A nanobody against a bacterial plasmid stabilization protein

The starting design was a nanobody that sat across a helix of its target, a bacterial plasmid stabilization protein, and reached over to a loop near the target's C-terminus. Every structure and effect on binding here is a computed prediction, presumably reasonable but never measured.

The target: MRLQWSGKALSDLVRLHEFLAAVNKPAAARVVKSLTAATAGLIANPRIGEKREEFEPGEVRRILVGQYEMRYEIVESTVYVLRLWHTREER

The starting nanobody: QVQLQESGGGSVQPGGSLTLSCAASGYDFRLYNMGWFRQAPGKENEGVAAINPGGDFTTYADSVKGRFTISRDNAKDTVYLRMNSLKPEDTAIYYCASWRPGTLRGKGPDYWGQGTQVTVSS

The two are predicted to dock like this:
Amino acid sequence: MRLQWSGKALSDLVRLHEFLAAVNKPAAARVVKSLTAATAGLIANPRIGEKREEFEPGEVRRILVGQYEMRYEIVESTVYVLRLWHTREER
Amino acid sequence: QVQLQESGGGSVQPGGSLTLSCAASGYDFRLYNMGWFRQAPGKENEGVAAINPGGDFTTYADSVKGRFTISRDNAKDTVYLRMNSLKPEDTAIYYCASWRPGTLRGKGPDYWGQGTQVTVSS
């Protein structure tokens, strides 16, 4: 399995880091590390996340990483990270 | 003309409480992150708390976590900082600040208030 990040997912990661780092840089660093470490878990077990049927025929799933949600898609042997949010954010 | 106006500062004894307010005008407050920053004499400006546009995601400096609460009222274009269990090291000028999500890239916030003094002394 290969891992790729969409442009939107990278922008989400930057947005989350900037918000946290404005006030608490150690917390911002820990969150980024935990989100990126979670992708190793997806490579080992791509279908651990909850399937999102509204995206069919695409295989889109979501996982929770602490207080954050990761949306990803499985295409052949590649996991695409699509979006990241804090679970309290709307959408 | 964008304006951020802080109020609610003052002097209290250690262990006391204060609530700061920041009234915003001249822009679409609902689209902006809001934050509280402080500067003590002889020290650099430091972040205290931040809140996202929707009011549902907050973060705090480790030194104030559990004692301070940031909130916002988008109907009144106002952000608040409720400060409990105040300590002498919380003595500083407190500033509210505002920025669009994803715009800080090495820059400071877009807009700043003039600051309000908080003094905690026995």
């Amino acid at each position: 399995m290969r891992l790729q990040w969409s442009g939107k997912a990278l922008s989400d990661l930057v947005r989350l880091h900037e918000f946290l780092a404005a006030v608490n840089k150690p917390a911002a660093a820990r969150v980024v590390k935990s989100l990126t470490a979670a992708t190793a878990g997806l490579i080992a077990n791509p279908r651990i996340g909850e399937k999102r049927e509204e995206f069919e025929p695409g295989e889109v799933r979501r996982i929770l990483v602490g207080q954050y949600e990761m949306r990803y898609e499985i295409v052949e042997s590649t996991v695409y990270v699509l979006r990241l949010w804090h679970t309290r954010e709307e959408r | 003309q964008v304006q951020l106006q802080e109020s609610g500062g003052g002097s209290v004894q250690p262990g006391g409480s204060l609530t700061l307010s920041c009234a915003a005008s001249g822009y679409d407050f609902r689209l902006y992150n809001m934050g509280w920053f402080r500067q003590a004499p002889g020290k650099e400006n430091e972040g205290v708390a931040a809140i996202n546009p929707g009011g549902d995601f907050t973060t705090y400096a480790d030194s104030v976590k559990g004692r301070f609460t940031i909130s916002r009222d988008n109907a009144k274009d106002t952000v608040y900082l409720r400060m409990n269990s105040l300590k002498p090291e919380d003595t500083a000028i407190y500033y509210c600040a505002s920025w669009r999500p994803g715009t800080l890239r090495g820059k400071g916030p877009d807009y700043w208030g003039q600051g309000t003094q908080v003094t905690v002394s026995s």

Numbering runs sequentially along each chain, with no antibody scheme. The binder's Asn33, Ala50, Asn52, Phe57 and Thr59 gathered around target Phe19. Binder Asp56 lay against target Arg88 and Glu89, while framework residues Tyr60 and Asp62 hydrogen-bonded to target Asn24. The CDR3 loop touched target Arg15 and Ala22 and offered backbone hydrogen bonds to Glu18. Each variant was made from the running best and compared with it.

The first variant put tryptophan in place of Ala50, in CDR2, and the modelled interaction got much weaker. Alanine had rested against target Phe19, whereas this variant could not be placed reliably at all. Probably there was no room for so large a ring.

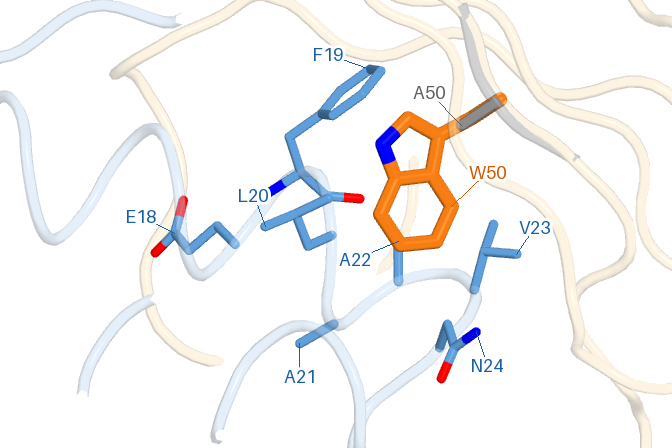
Tryptophan in place of Ala50, laid onto the earlier pose beside target residues Glu18 to Asn24, with the old side chain gray, the new one orange and the target blue. Here and below, any dashes link polar atoms that lie close in one sampled model; the text counts only contacts that most of the models share.

With glycine in place of Asn33 and histidine in place of Arg105, the modelled interaction was much weaker. Asn33 had touched target Phe19, and the backbone of Arg105 had bonded to target Glu18. No dependable pose emerged, and either substitution could have been responsible.

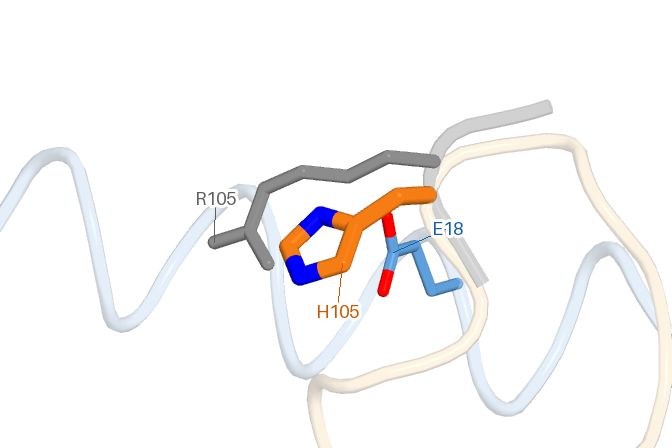
Histidine in place of Arg105, with target Glu18.

Phenylalanine in place of Leu31, together with valine in place of Thr59, made the modelled interaction stronger. Neither residue at CDR1 position 31 kept contact with the target. Valine met the same target residues as threonine: Phe19, Leu20 and Val23. Trading a hydroxyl for a methyl plausibly suited that greasy patch, though it was not tested alone. Both substitutions entered the running best.

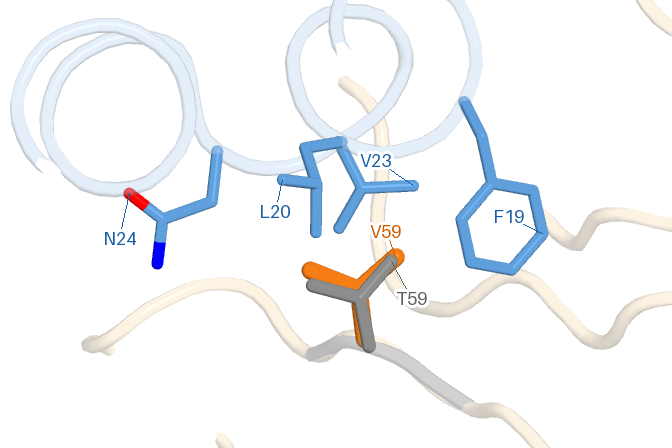
Valine in place of Thr59, with target Phe19, Leu20, Val23 and Asn24.

Next came isoleucine in place of Phe57, and the modelled interaction got stronger. This CDR2 side chain gave up target Leu20 and Tyr68, kept Phe19, His86 and Glu89, and added Arg88. A compact, branched hydrophobe may fit better between the helix and the terminal loop. Ile57 was carried forward.

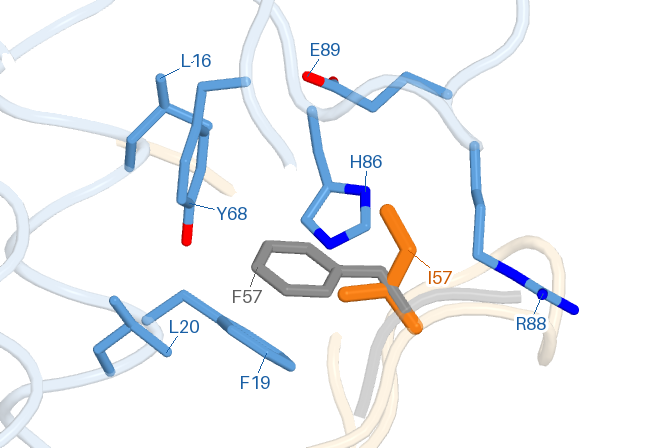
Isoleucine in place of Phe57, with target Phe19, Leu20, Tyr68, His86, Arg88 and Glu89.

In CDR3, phenylalanine in place of Gly102, aspartate in place of Thr103 and serine in place of Arg105 left the modelled interaction much weaker. In the running best, binder residues 102 to 104 all made backbone hydrogen bonds to target Glu18. All three vanished, and binder Pro101 came off target Arg15. The loop may have been reshaped, or the aspartate repelled by Glu18.

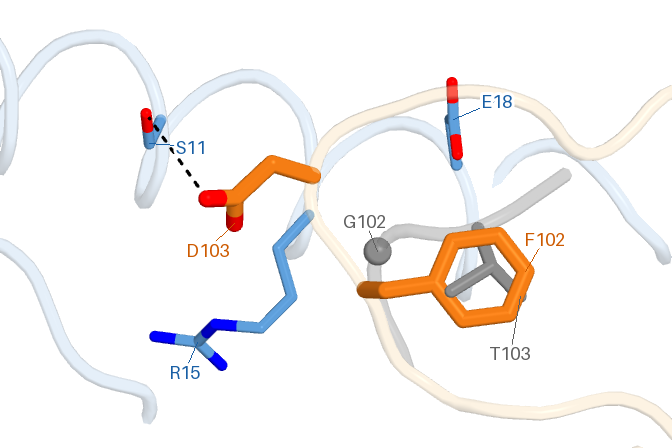
Phenylalanine in place of Gly102 and aspartate in place of Thr103, with target Ser11, Arg15 and Glu18.

When phenylalanine went in place of Ile51 and tyrosine in place of Gly102, the modelled interaction became much weaker. Position 51 still only grazed target Phe19. The tyrosine kept the Glu18 bond, hydrogen-bonded to target Ser11 and lay against Val14 and Arg15. But the nanobody shifted, and its Asp56 and Ile57 stopped packing against target Arg88, which may have outweighed those gains.

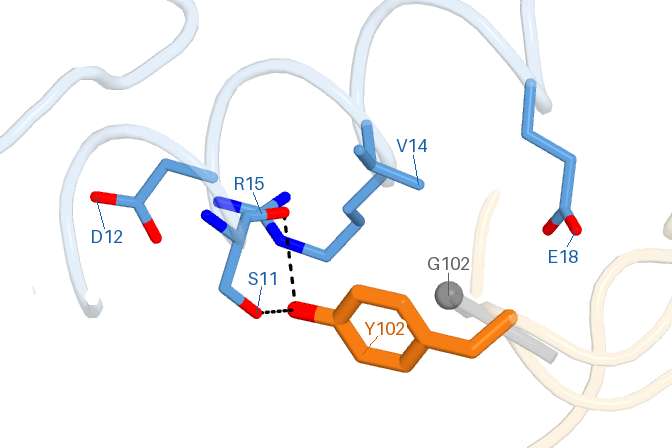
Tyrosine in place of Gly102, with target Ser11, Val14, Arg15 and Glu18.

Leucine in place of Ile57 and isoleucine in place of Val59 gave a weaker modelled interaction. Position 57 lost target Arg88, while position 59 added target Asn24 to its earlier partners. Both stayed hydrophobic, so shape presumably mattered too.

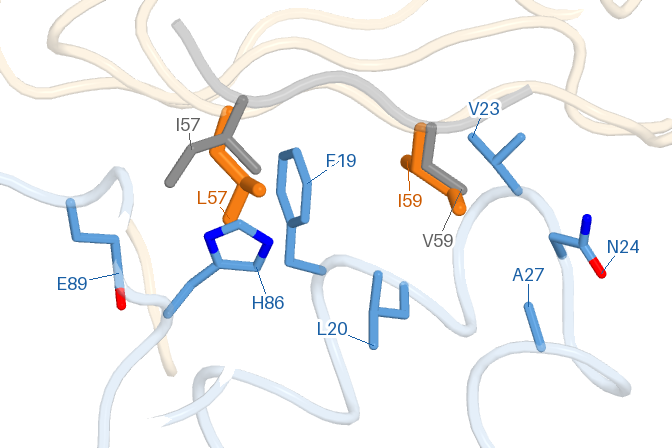
Leucine in place of Ile57 and isoleucine in place of Val59, with target Phe19, Leu20, Val23, Asn24, His86 and Glu89.

Another variant had threonine in place of Ile57 and leucine in place of Pro101, and its modelled interaction was much weaker. The smaller, more polar threonine no longer reached target Arg88 or Glu89. Leucine touched target Arg15 as proline had, but may have loosened CDR3.

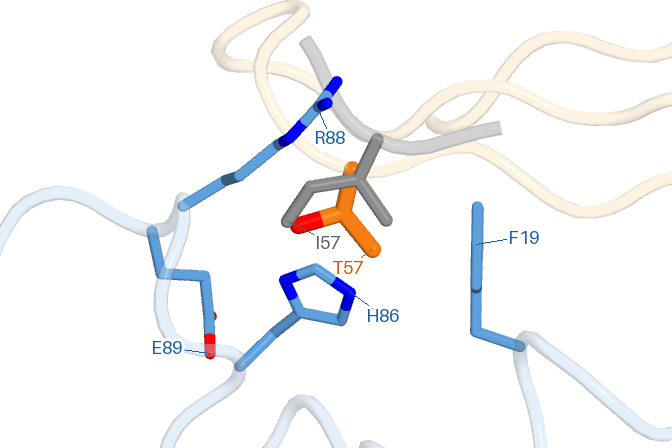
Threonine in place of Ile57, with target Phe19, His86, Arg88 and Glu89.

With leucine in place of Gly54, serine in place of Asp56 and tyrosine in place of Arg105, the modelled interaction grew stronger. Leucine just brushed target Arg88 and Glu90. Serine kept the backbone bond to Arg88, added a hydrogen bond to that residue's backbone, and removed a negative charge near the target's glutamates. Where arginine had by now only skimmed target Glu18, tyrosine lay along Val14, His17 and Glu18 and hydrogen-bonded to His17. The credit could not be divided, and all three joined the running best.

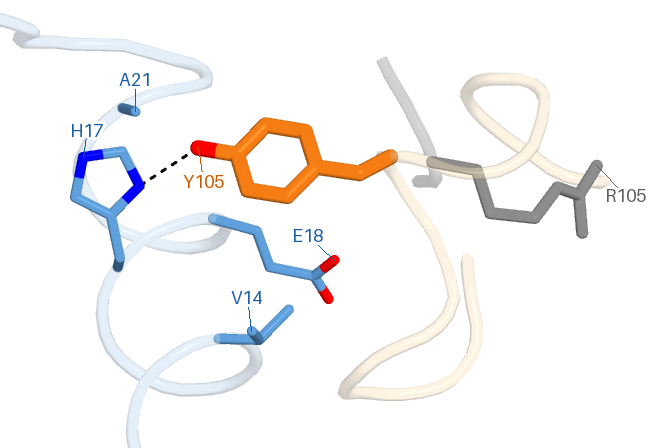
Tyrosine in place of Arg105, with target Val14, His17, Glu18 and Ala21.

Phenylalanine in place of Ile51, this time alone, made the modelled interaction weaker. Both side chains hardly met target Phe19, so the contacts offered no explanation.

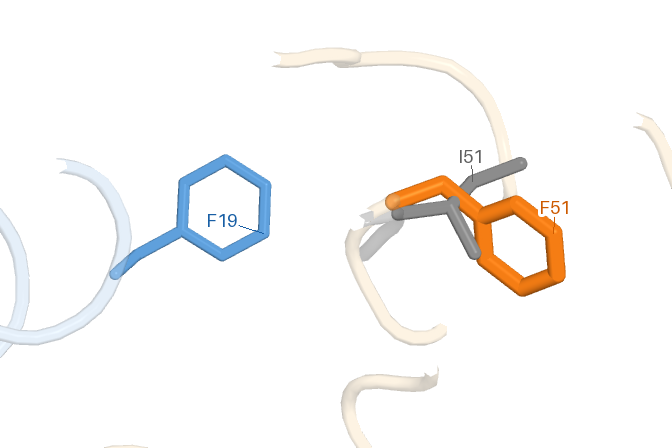
Phenylalanine in place of Ile51, with target Phe19.

Lysine in place of Val59, paired with serine in place of Gly102, produced a much weaker modelled interaction. Lysine hydrogen-bonded to target Gln67 but left Val23, and brought a charge to a hydrophobic patch. Binder residues 102 to 104 all lost their bonds to target Glu18, hinting that the loop relied on glycine's backbone freedom.

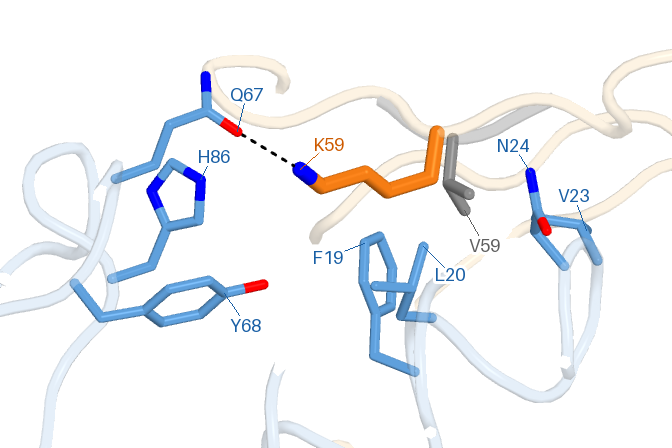
Lysine in place of Val59, with target Phe19, Leu20, Val23 and Gln67.

Then came isoleucine in place of Ser56, aspartate in place of Pro101 and arginine in place of Gly102, and the modelled interaction got weaker. Isoleucine touched target Arg88 without serine's hydrogen bonds. Aspartate rested on target Arg15 but formed no salt bridge, and position 102 lost its bond to target Glu18.

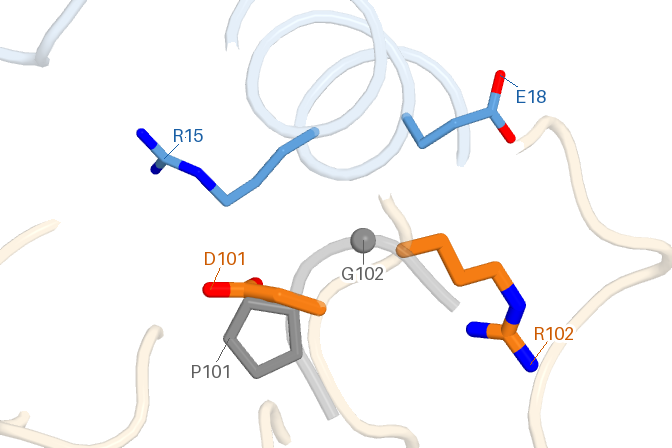
Aspartate in place of Pro101 and arginine in place of Gly102, with target Arg15 and Glu18.

Methionine in place of Ile51, arginine in place of Leu54 and asparagine in place of Arg100 weakened the modelled interaction. Arg54 gained a salt bridge to target Glu90, while positions 51 and 100 had little contact before or after. Elsewhere, binder Asn52, Pro101 and Gly102 let go of target Phe19, Arg15 and Glu18 respectively, which the bridge apparently could not offset.

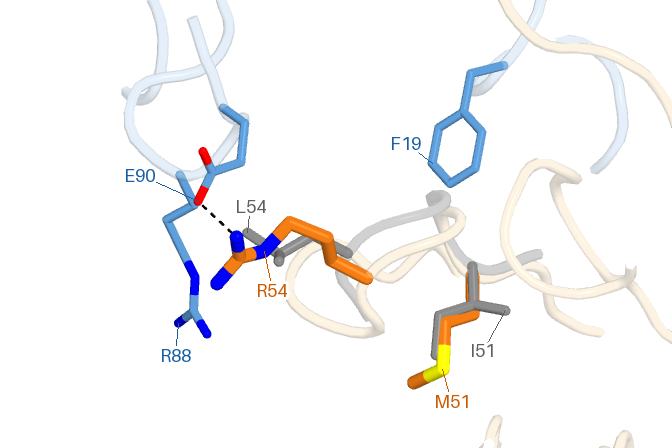
Methionine in place of Ile51 and arginine in place of Leu54, with target Phe19, Arg88 and Glu90.

Threonine in place of Ile51 left the modelled interaction essentially unchanged, and Ile51 stayed. Contact with target Phe19 remained marginal. This position perhaps tolerates a small branched residue more readily than a bulky one.

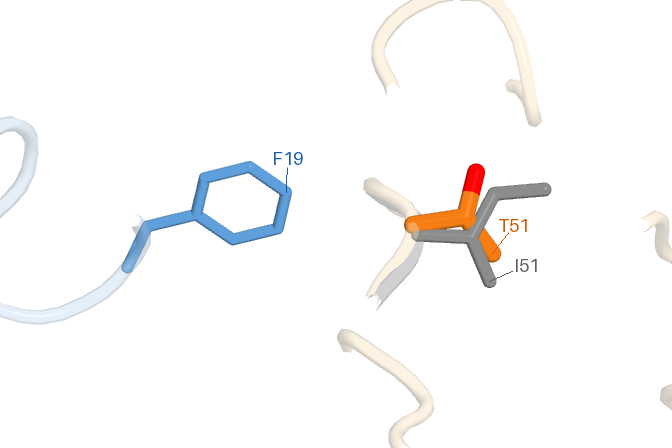
Threonine in place of Ile51, with target Phe19.

With leucine in place of both Asn52 and Ile57, and threonine in place of Gly102, the modelled interaction was much weaker. Leu52 added target Glu89, but Leu57 lost it along with Arg88. Binder Asn33 left target Phe19, and the three CDR3 bonds to target Glu18 disappeared.

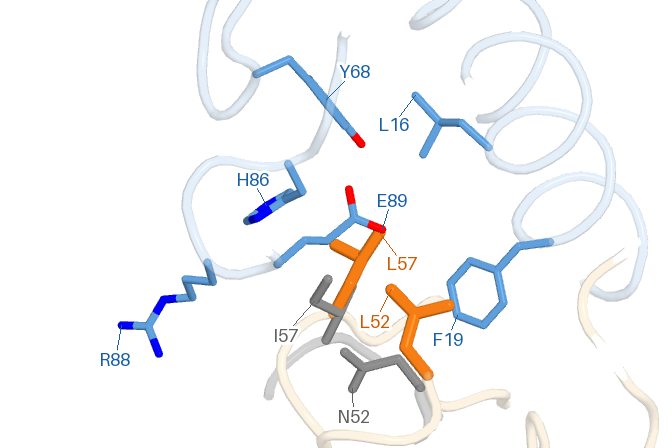
Leucine in place of Asn52 and of Ile57, with target Phe19, His86, Arg88 and Glu89.

Aspartate in place of Ser56, methionine in place of Val59 and threonine in place of Tyr105 made the modelled interaction much weaker. Aspartate lacked serine's extra bond to target Arg88, and methionine traded target Phe19 for Asn24. Threonine, probably too short, kept none of tyrosine's contacts with the helix.

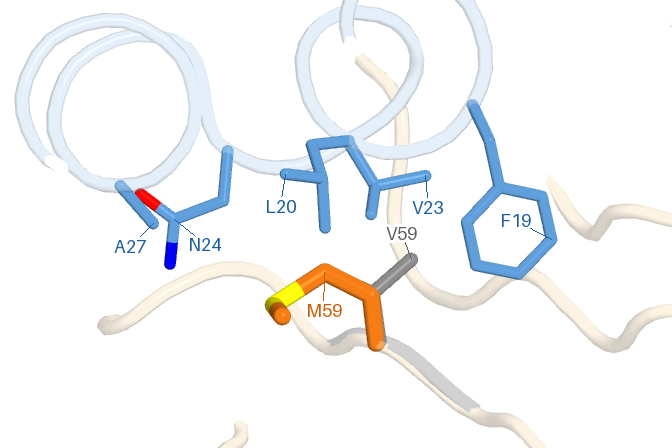
Methionine in place of Val59, with target Phe19, Leu20, Val23 and Asn24.

For alanine in place of Asn33, aspartate in place of Ser56 and leucine in place of Ile57, the modelled interaction came out much weaker. Aspartate formed a salt bridge with target Arg88, yet alanine scarcely reached target Phe19, and leucine lost Arg88 and Glu89. Binder residues 101 to 103 also lost their hold on the helix.

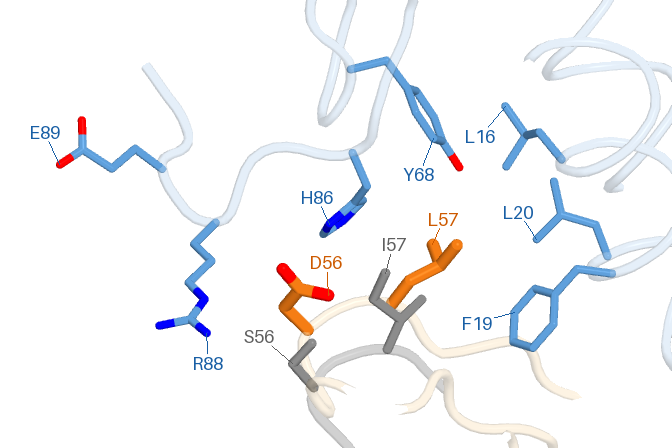
Aspartate in place of Ser56 and leucine in place of Ile57, with target Phe19, His86, Arg88 and Glu89.

Putting phenylalanine in place of both Ser56 and Leu104 gave a much weaker modelled interaction. Phe104 kept target Glu18 and added Ala22. Phe56 lay against target His86, Arg88 and Glu89 without serine's hydrogen bonds, and may have crowded out binder Ile57, which lost the latter two.

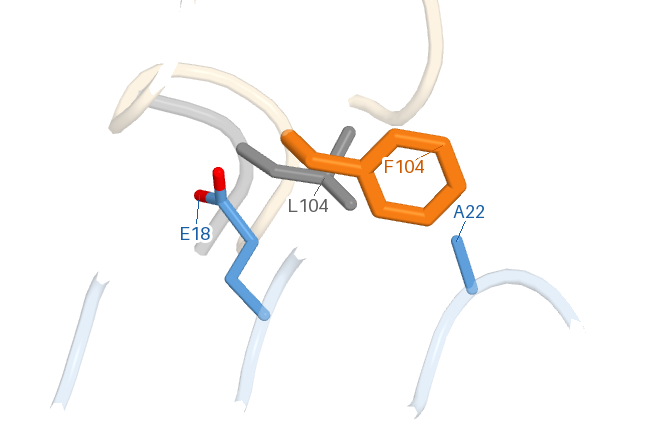
Phenylalanine in place of Leu104, with target Glu18 and Ala22.

Aspartate in place of Ser56, phenylalanine in place of Ile57 and arginine in place of Tyr105 restored three starting residues, and the modelled interaction got much weaker. Position 56 kept only its backbone bond to target Arg88, position 57 lost Arg88, and arginine merely grazed target Val14 where tyrosine had lain along the helix.

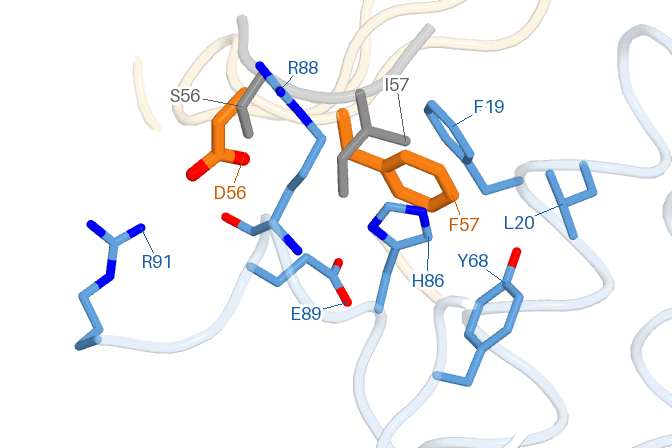
Aspartate in place of Ser56 and phenylalanine in place of Ile57, with target Phe19, His86, Arg88 and Glu89.

The best design overall was therefore the one carrying Phe31, Leu54, Ser56, Ile57, Val59 and Tyr105. Its interface was confidently predicted, and its modelled interaction was much stronger than at the start.

The final nanobody: QVQLQESGGGSVQPGGSLTLSCAASGYDFRFYNMGWFRQAPGKENEGVAAINPLGSITVYADSVKGRFTISRDNAKDTVYLRMNSLKPEDTAIYYCASWRPGTLYGKGPDYWGQGTQVTVSS

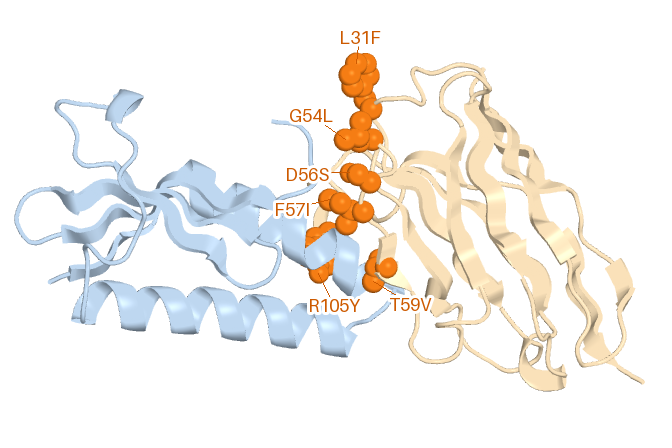
The final complex, with the target pale blue, the binder pale orange and the side chains that differ from the start as orange spheres.

So what does this target want? The predictions favor a close fit around its Phe19, built from the binder's Asn33, a small Ala50, Asn52 and branched hydrophobes: isoleucine at 57, the only gain shown in isolation, and valine at 59. They favor a small, neutral hydrogen-bonding residue at 56 for target Arg88, and tyrosine at 105 for target Val14, His17 and Glu18. They also favor keeping binder Pro101 on target Arg15 and the backbone of residues 102 to 104 on Glu18, with glycine at 102, although that glycine was never replaced alone. The framework bonds to target Asn24 persisted in the final design.

The predictions argue against bulky rings at binder positions 50 and 51 and, less directly, against long or charged side chains at 59. They also disfavor gaining a salt bridge or extra packing at the expense of the existing contacts with target Glu18, Phe19 and Arg88.